# Antibody interface review: an actinomycete response regulator

This site asks a binder to cover greasy side chains while satisfying the charges and exposed backbone around them. It lies across helices and loops of a response regulator transcription factor from Actinomycetes, possibly a single domain of that protein.

Target: MSSREELTDRELSILRALQGPATQREIGAALFLSINTVKAYNKSLYRKLGVASRHDAVTAARELGLI

Starting antibody Fv: VH: QVQLVQSGAEVKKPGSSVKVSCKASGYGSNTYNINWVRQAPGQGLEWMGWISPEEGNTYYNPKFKGRVTITADKSTSTAYMELSSLRSEDTAVYYCARQGKNYAMAYWGQGTTVTVSS VL: DIVMTQSPDSLAVSLGERATINCRSSQSLDYGNLPPRLEWYQQKPGQPPKLLIYKVSNRASGVPDRFSGSGSGTDFTLTISSLQAEDVAVYYCFHATRGPRTFGGGTKVEIK

All structures and binding outcomes here are predicted rather than measured. H: and L: mark the heavy and light chains, target residues have no prefix, and numbering is sequential along each chain. The starting Fv is the current lead until a mutant displaces it.

## 1. H:S52N/H:Y103T/L:L34F

H:S52 (CDR-H2) grazes I67, and H:Y103 (CDR-H3) rests against L12 and L66. L:L34 (CDR-L1) lies against L7 and K48, with backbone hydrogen bonds to R4 and K48. In this model, the replacements appear to leave the binder far worse at binding. No reliable pose emerges, and their individual effects cannot be separated.

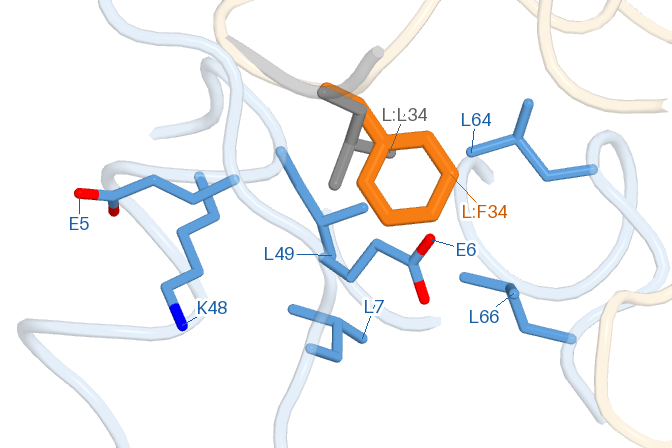
L:L34F near L7, K48 and L64, with the old side chain gray, the new one orange and target residues blue. In every panel, a dashed line is a polar contact in that particular model; only those that persist from model to model count as bonds in the text.

## 2. L:R98G

L:R98 in CDR-L3 only brushes E63. The takeaway is that predicted binding deteriorates sharply, with no dependable pose. So faint a contact hardly explains this; glycine may loosen the loop or remove a useful attraction to E63.

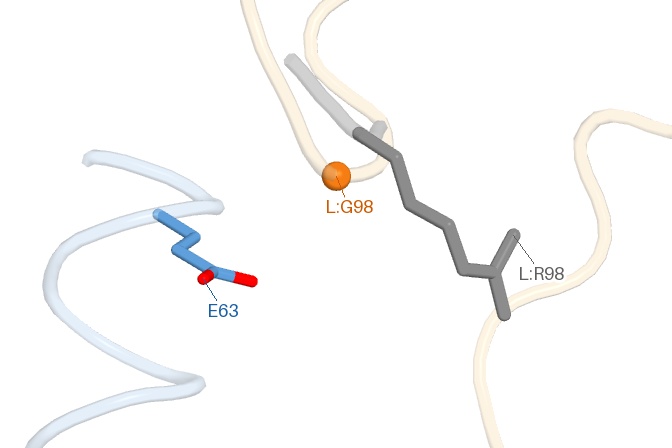
L:R98G beside E63.

## 3. H:N57D/L:L34F/L:K55R

H:N57 (CDR-H2) hydrogen-bonds to Q19, L:L34 sits against L7 and K48, and L:K55 (CDR-L2) forms a salt bridge with E6. I'd call this mutant a heavy loser for predicted binding. Its placement is uncertain. L:L34F recurs from mutant 1, so crowding by the ring is possible but unproven.

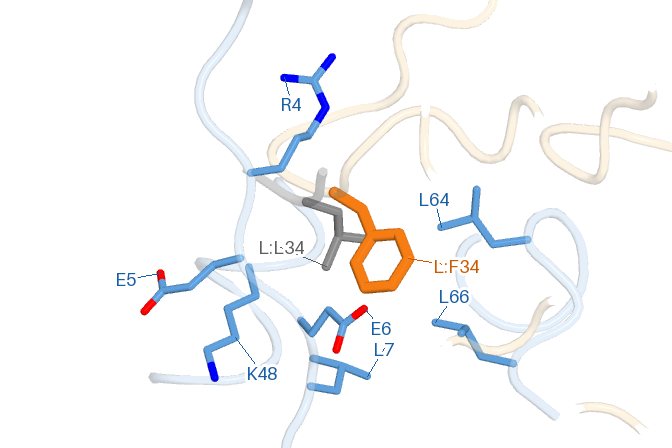
L:L34F near R4, L7 and K48.

## 4. H:E55I/L:D30W/L:Y31F

H:E55 (CDR-H2) hydrogen-bonds to Q19 and touches I67. In CDR-L1, L:D30 pairs with R4, while L:Y31 covers A60, E63 and L64 and hydrogen-bonds to E63. Here the replacements greatly lower predicted binding, leaving no convincing pose. Each removes a polar group, which may deprive a target residue of its partner.

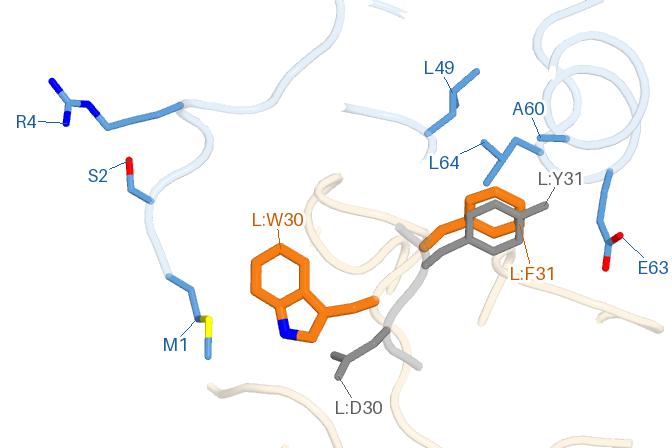
L:Y31F and L:D30W near R4, A60, E63 and L64.

## 5. H:S52N

H:S52 makes only glancing contact with I67. With asparagine there, predicted binding appears enhanced, and this mutant becomes the current lead. H:N52 lies against I67 and hydrogen-bonds to its backbone, probably thanks to its longer reach. The gain comes despite H:N33 losing its bond to G65 and H:E55 losing its hold on Q19 and I67.

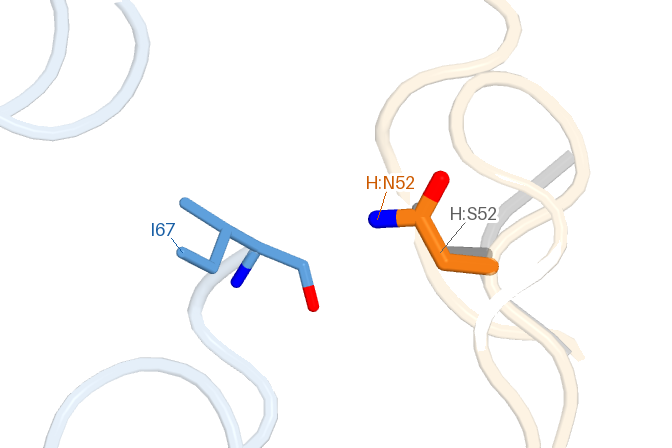
H:S52N beside I67.

## 6. L:G32N/L:R37S/L:R101L

L:G32 (CDR-L1) skims R4, K48, L49 and G50. L:R37 forms a salt bridge with E6, and L:R101 (CDR-L3) hydrogen-bonds to the E63 backbone. These replacements yield a much looser predicted binder, without a settled pose. Losing either arginine, or filling the space beside glycine, could be responsible.

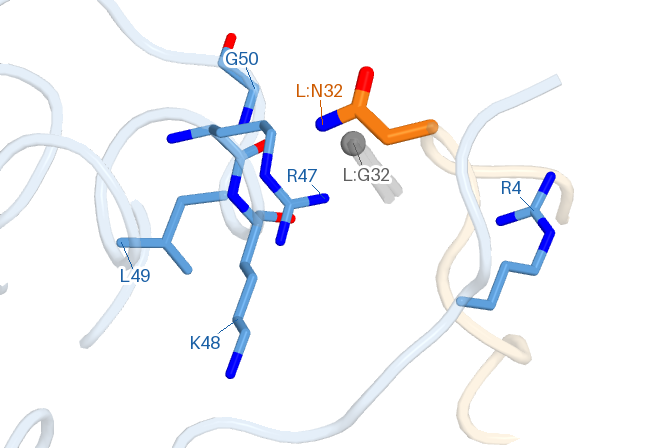
L:G32N laid onto the earlier design's pose, near R4, K48, L49 and G50.

## 7. H:N33L/L:D30G/L:P36T

H:N33 (CDR-H1) grazes G65 and I67, L:D30 pairs with R4, and L:P36 brushes R4. In this model, the mutant appears far worse at binding.

H:L33 meets G65, L:T36 still brushes R4, and L:G30 has no lasting contact. L:P35 gains contact with E6 and the L:G99 backbone bonds to E63, but H:Q99 loses its bond to G65 and H:Y103 leaves L12. These losses and the missing salt bridge plausibly outweigh the gains.

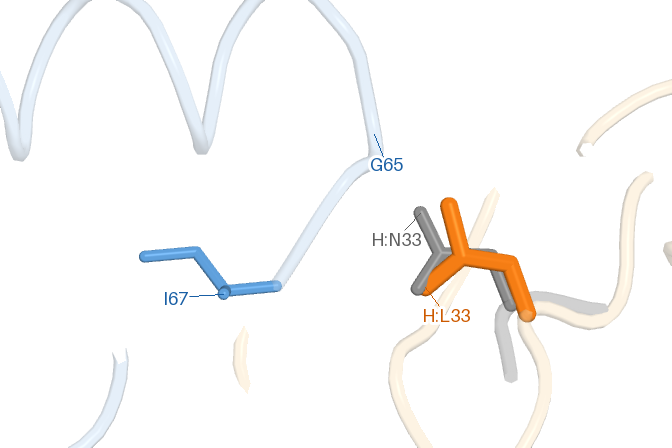
H:N33L beside G65 and I67.

## 8. L:Y31M/L:G32A/L:P35T

L:Y31 covers A60, E63 and L64 and bonds to E63, L:G32 skims R4 and K48 through G50, and L:P35 rests on E5. The upshot is that predicted binding deteriorates badly. No trustworthy pose remains. Replacing both glycine and proline may reshape CDR-L1, whose backbone binds the target directly.

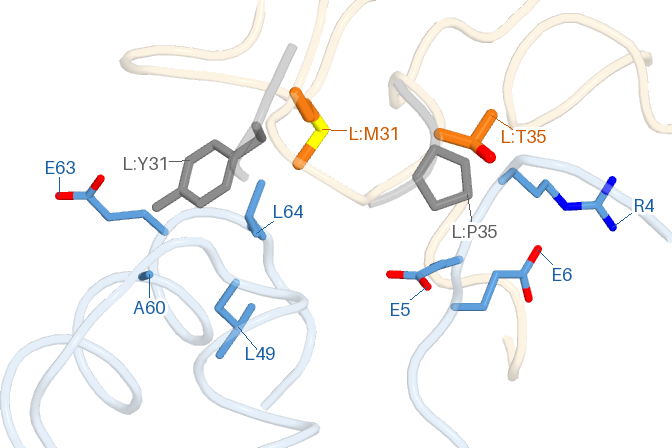
L:Y31M and L:P35T near E5, A60, E63 and L64.

## 9. L:R101M

L:R101 donates a hydrogen bond to the E63 backbone. I'd call methionine here a major loser for predicted binding, and the model cannot place the binder reliably. Methionine keeps much of arginine's length but lacks its charge and donors, suggesting that the polar tip matters.

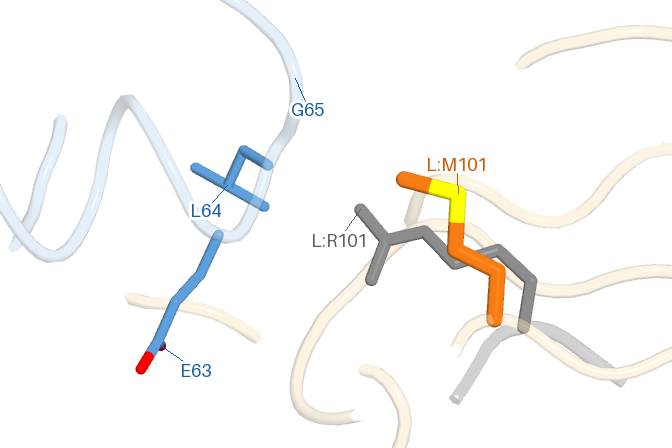
L:R101M near E63, L64 and G65.

## 10. H:N57Y/H:Y103F/L:A96F

H:N57 now only grazes Q19 and R62, H:Y103 rests against L12 and L66, and L:A96 (CDR-L3) brushes L64. Here the replacements raise predicted binding, and all pass into the current lead.

H:Y57 lies against R62 and I67 and bonds to the I67 backbone. H:F103 keeps L12 and L66 and adds E6, L:F96 meets L64, and L:P35 also reaches E6. Broader coverage of nonpolar surface is a likely reason, though no replacement earns the credit alone.

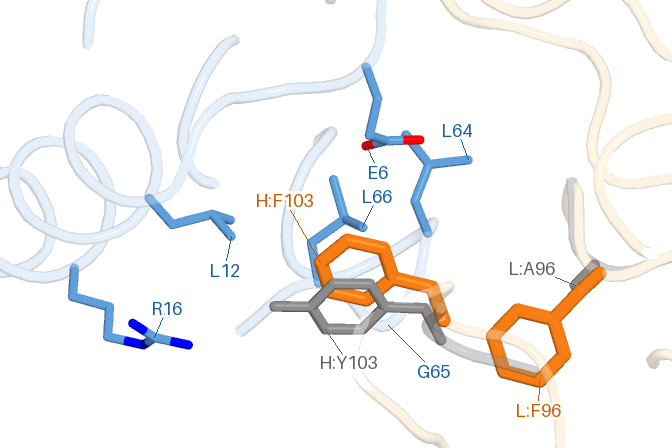
H:Y103F and L:A96F near E6, L12, L64 and L66.

## 11. H:Y57K/H:F103L/L:L34H

H:Y57 engages R62 and I67, H:F103 covers E6, L12 and L66, and L:L34 sits against L7 and K48. With these replacements, predicted binding appears greatly diminished. The pose is unresolved. Lysine may repel R62, and histidine may suit the greasy L7 contact poorly.

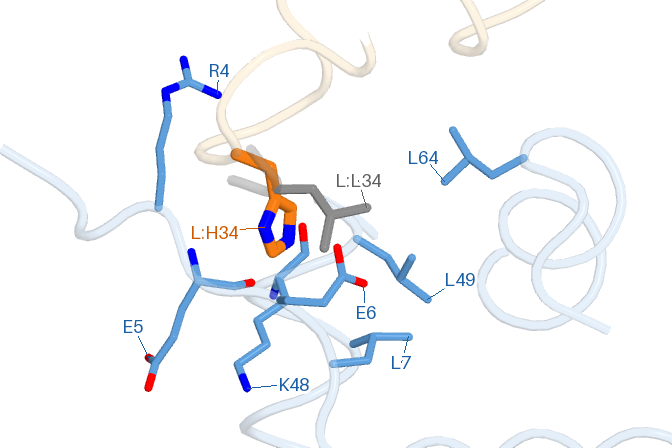
L:L34H laid onto the earlier design's pose, near R4, L7 and K48.

## 12. H:W50G/H:Y57L/L:F96I

H:W50 (CDR-H2) lies over G65, H:Y57 against R62 and I67, and L:F96 against L64. Replacing them yields a far looser predicted binder with no reliable pose. Removing tryptophan could leave a hollow over G65, although its effect is not isolated.

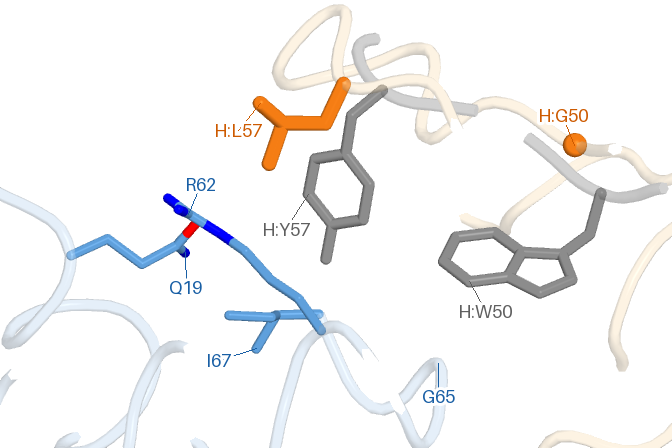
H:Y57L and H:W50G near R62, G65 and I67.

## 13. H:Y57A/H:F103V/L:Y31K

H:Y57 engages R62 and I67, H:F103 covers E6, L12 and L66, and L:Y31 covers A60, E63 and L64. In this model, the mutant appears about as good at binding as the current lead, which stays.

H:A57 and H:V103 make no lasting contact, and L:K31 only skims K48, L49, V51 and A60. H:W50 leaves G65, and L:N33 loses its R47 bond and its packing against K48. New contacts may compensate: H:Y59 with E63, H:N102 with E6, and L:L34 with L64. None of the replaced rings seems indispensable.

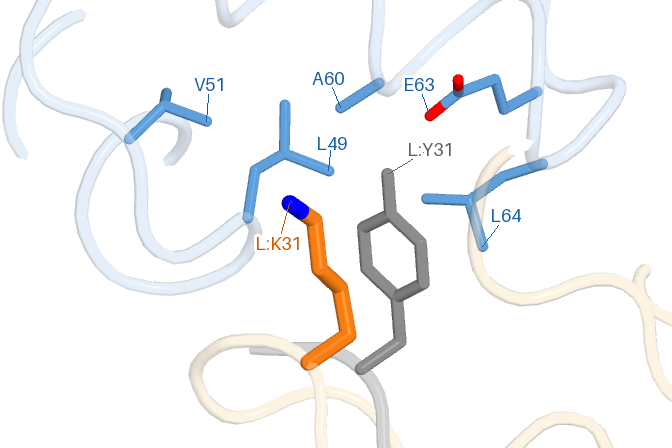
L:Y31K near L49, V51, A60 and E63.

## 14. H:N52S

H:N52 touches I67 and bonds to its backbone. The takeaway for restoring serine is a steep fall in predicted binding, with no dependable pose. In agreement with mutant 5, serine seems too small to hold I67.

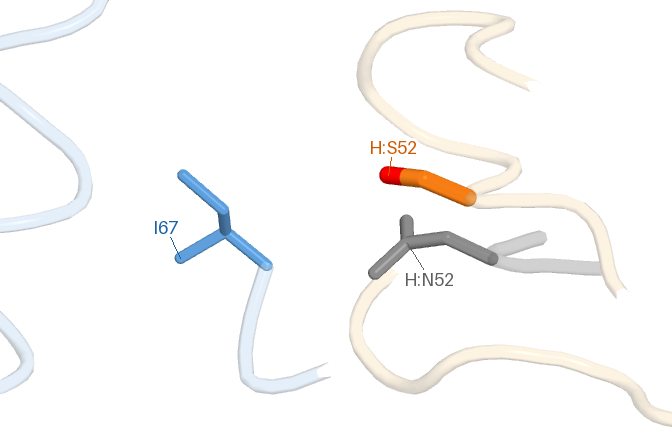
H:N52S beside I67.

## 15. H:N52V/H:E55T/H:Y57H

H:N52 and H:Y57 both touch I67 and bond to its backbone. H:Y57 also meets R62, and H:E55 grazes Q19. I'd call this mutant a winner for predicted binding, and it becomes the current lead.

H:V52 lies against I67, H:T55 brushes Q19 and I67, and H:H57 rests on R62. The I67 backbone bonds disappear, as do the H:Q99 bond to G65 and the L:F96 contact with L64. The contacts do not readily explain the gain, but they suggest that nonpolar contact with I67 can suffice.

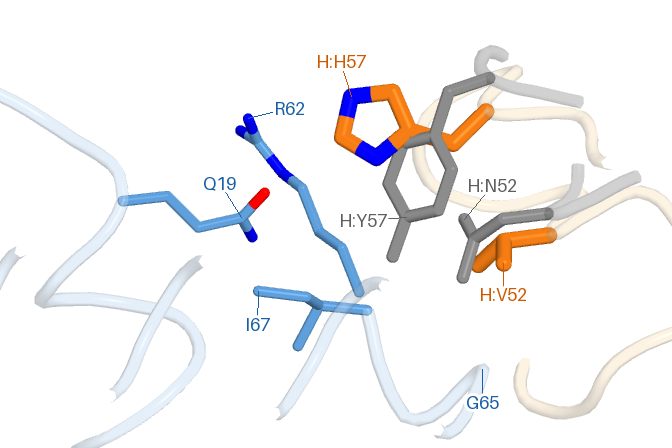
H:Y57H and H:N52V near Q19, R62 and I67.

## 16. L:G32R/L:P36D/L:R101Y

L:G32 skims R4 and K48 through G50, L:P36 brushes R4, and L:R101 bonds to the E63 backbone. Here the replacements sharply lower predicted binding, and no convincing pose forms. Losing L:R101 may be enough, as in mutant 9; arginine near R4 and K48 could add repulsion.

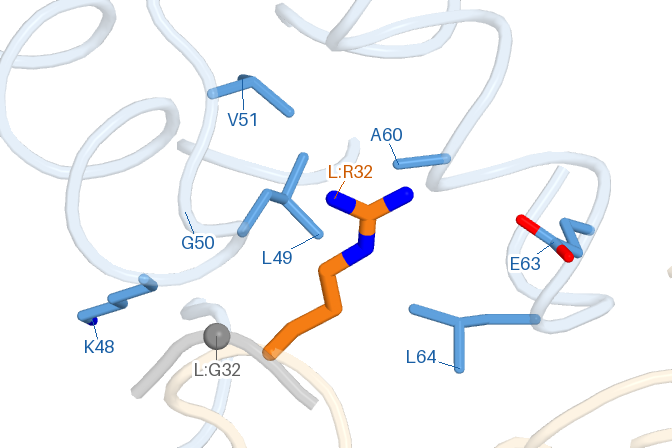
L:G32R near K48, L49 and G50.

## 17. H:V52E/H:F103I/L:L34N

H:V52 touches I67, H:F103 covers E6, L12 and L66, and L:L34 sits against L7 and K48. With these replacements, predicted binding appears severely diminished. The binder's placement is uncertain. Glutamate and asparagine may be poor partners for the greasy I67 and L7.

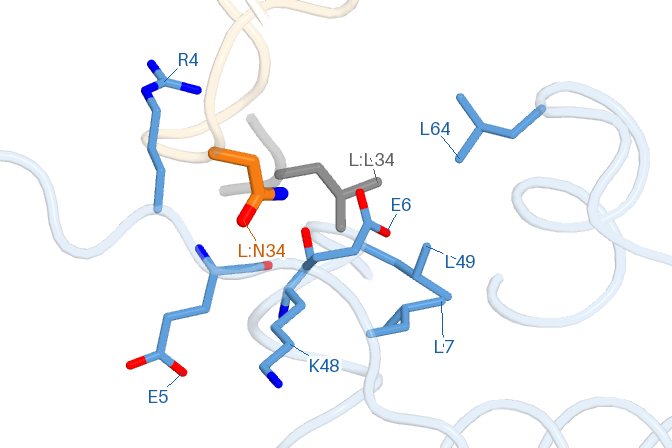
L:L34N laid onto the earlier design's pose, near R4, L7 and K48.

## 18. H:S29F/H:H57E/L:Y31L

H:S29 (CDR-H1) has no lasting target contact, H:H57 rests on R62, and L:Y31 covers A60, E63 and L64 and bonds to E63. The replacements yield a much looser predicted binder without a settled pose. The cause is unclear, since mutant 13 tolerates losing the rings at both H:57 and L:31.

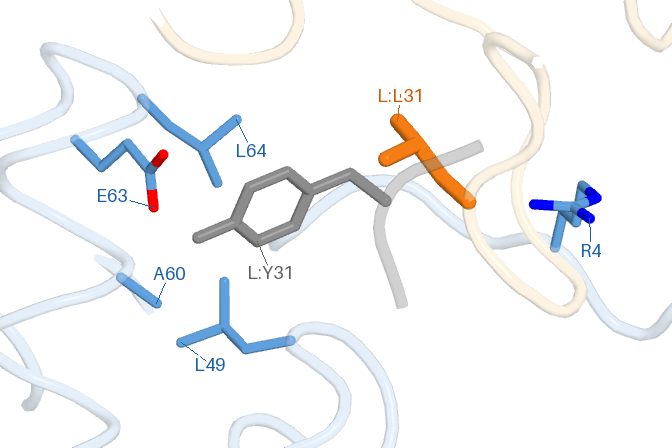
L:Y31L laid onto the earlier design's pose, near A60, E63 and L64.

## The resulting design

Mutant 15 is the best overall, with a confidently modelled interface and far better predicted binding than the start. It carries H:S52V/H:E55T/H:N57H/H:Y103F/L:A96F.

Final Fv: VH: QVQLVQSGAEVKKPGSSVKVSCKASGYGSNTYNINWVRQAPGQGLEWMGWIVPETGHTYYNPKFKGRVTITADKSTSTAYMELSSLRSEDTAVYYCARQGKNFAMAYWGQGTTVTVSS VL: DIVMTQSPDSLAVSLGERATINCRSSQSLDYGNLPPRLEWYQQKPGQPPKLLIYKVSNRASGVPDRFSGSGSGTDFTLTISSLQAEDVAVYYCFHFTRGPRTFGGGTKVEIK

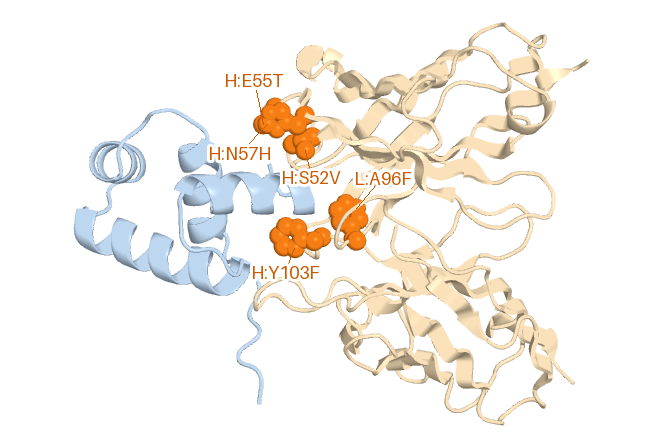
The final complex, with the target pale blue, the binder pale orange and side chains that differ from the start as orange spheres.

## What this target wants

The predictions favor keeping the light chain's charged partners: L:D30 for R4, L:R37 and L:K55 for E6, and L:R98 and L:R101 for E63. The last two have the firmest evidence, since replacing either alone is very costly.

They also favor preserving CDR-L1, where L:N33 and L:L34 bond to the target backbone and leucine fits against L7. Every mutant altering L:G32 or L:L34 fares badly, though always alongside other replacements. L:Y31 suits A60, E63 and L64, with lysine tolerated in one combination.

In the heavy chain, the predictions favor valine or asparagine at H:52 against I67, with H:N33 and H:W50 at G65. Histidine or tyrosine at H:57 suits R62, and phenylalanine at H:103 suits L12 and L66, although smaller residues can be accommodated when other contacts shift. The clearest things to avoid are serine at H:52 and removing the CDR-L3 arginines; acids at H:52 or H:57 are also suspect, on weaker evidence.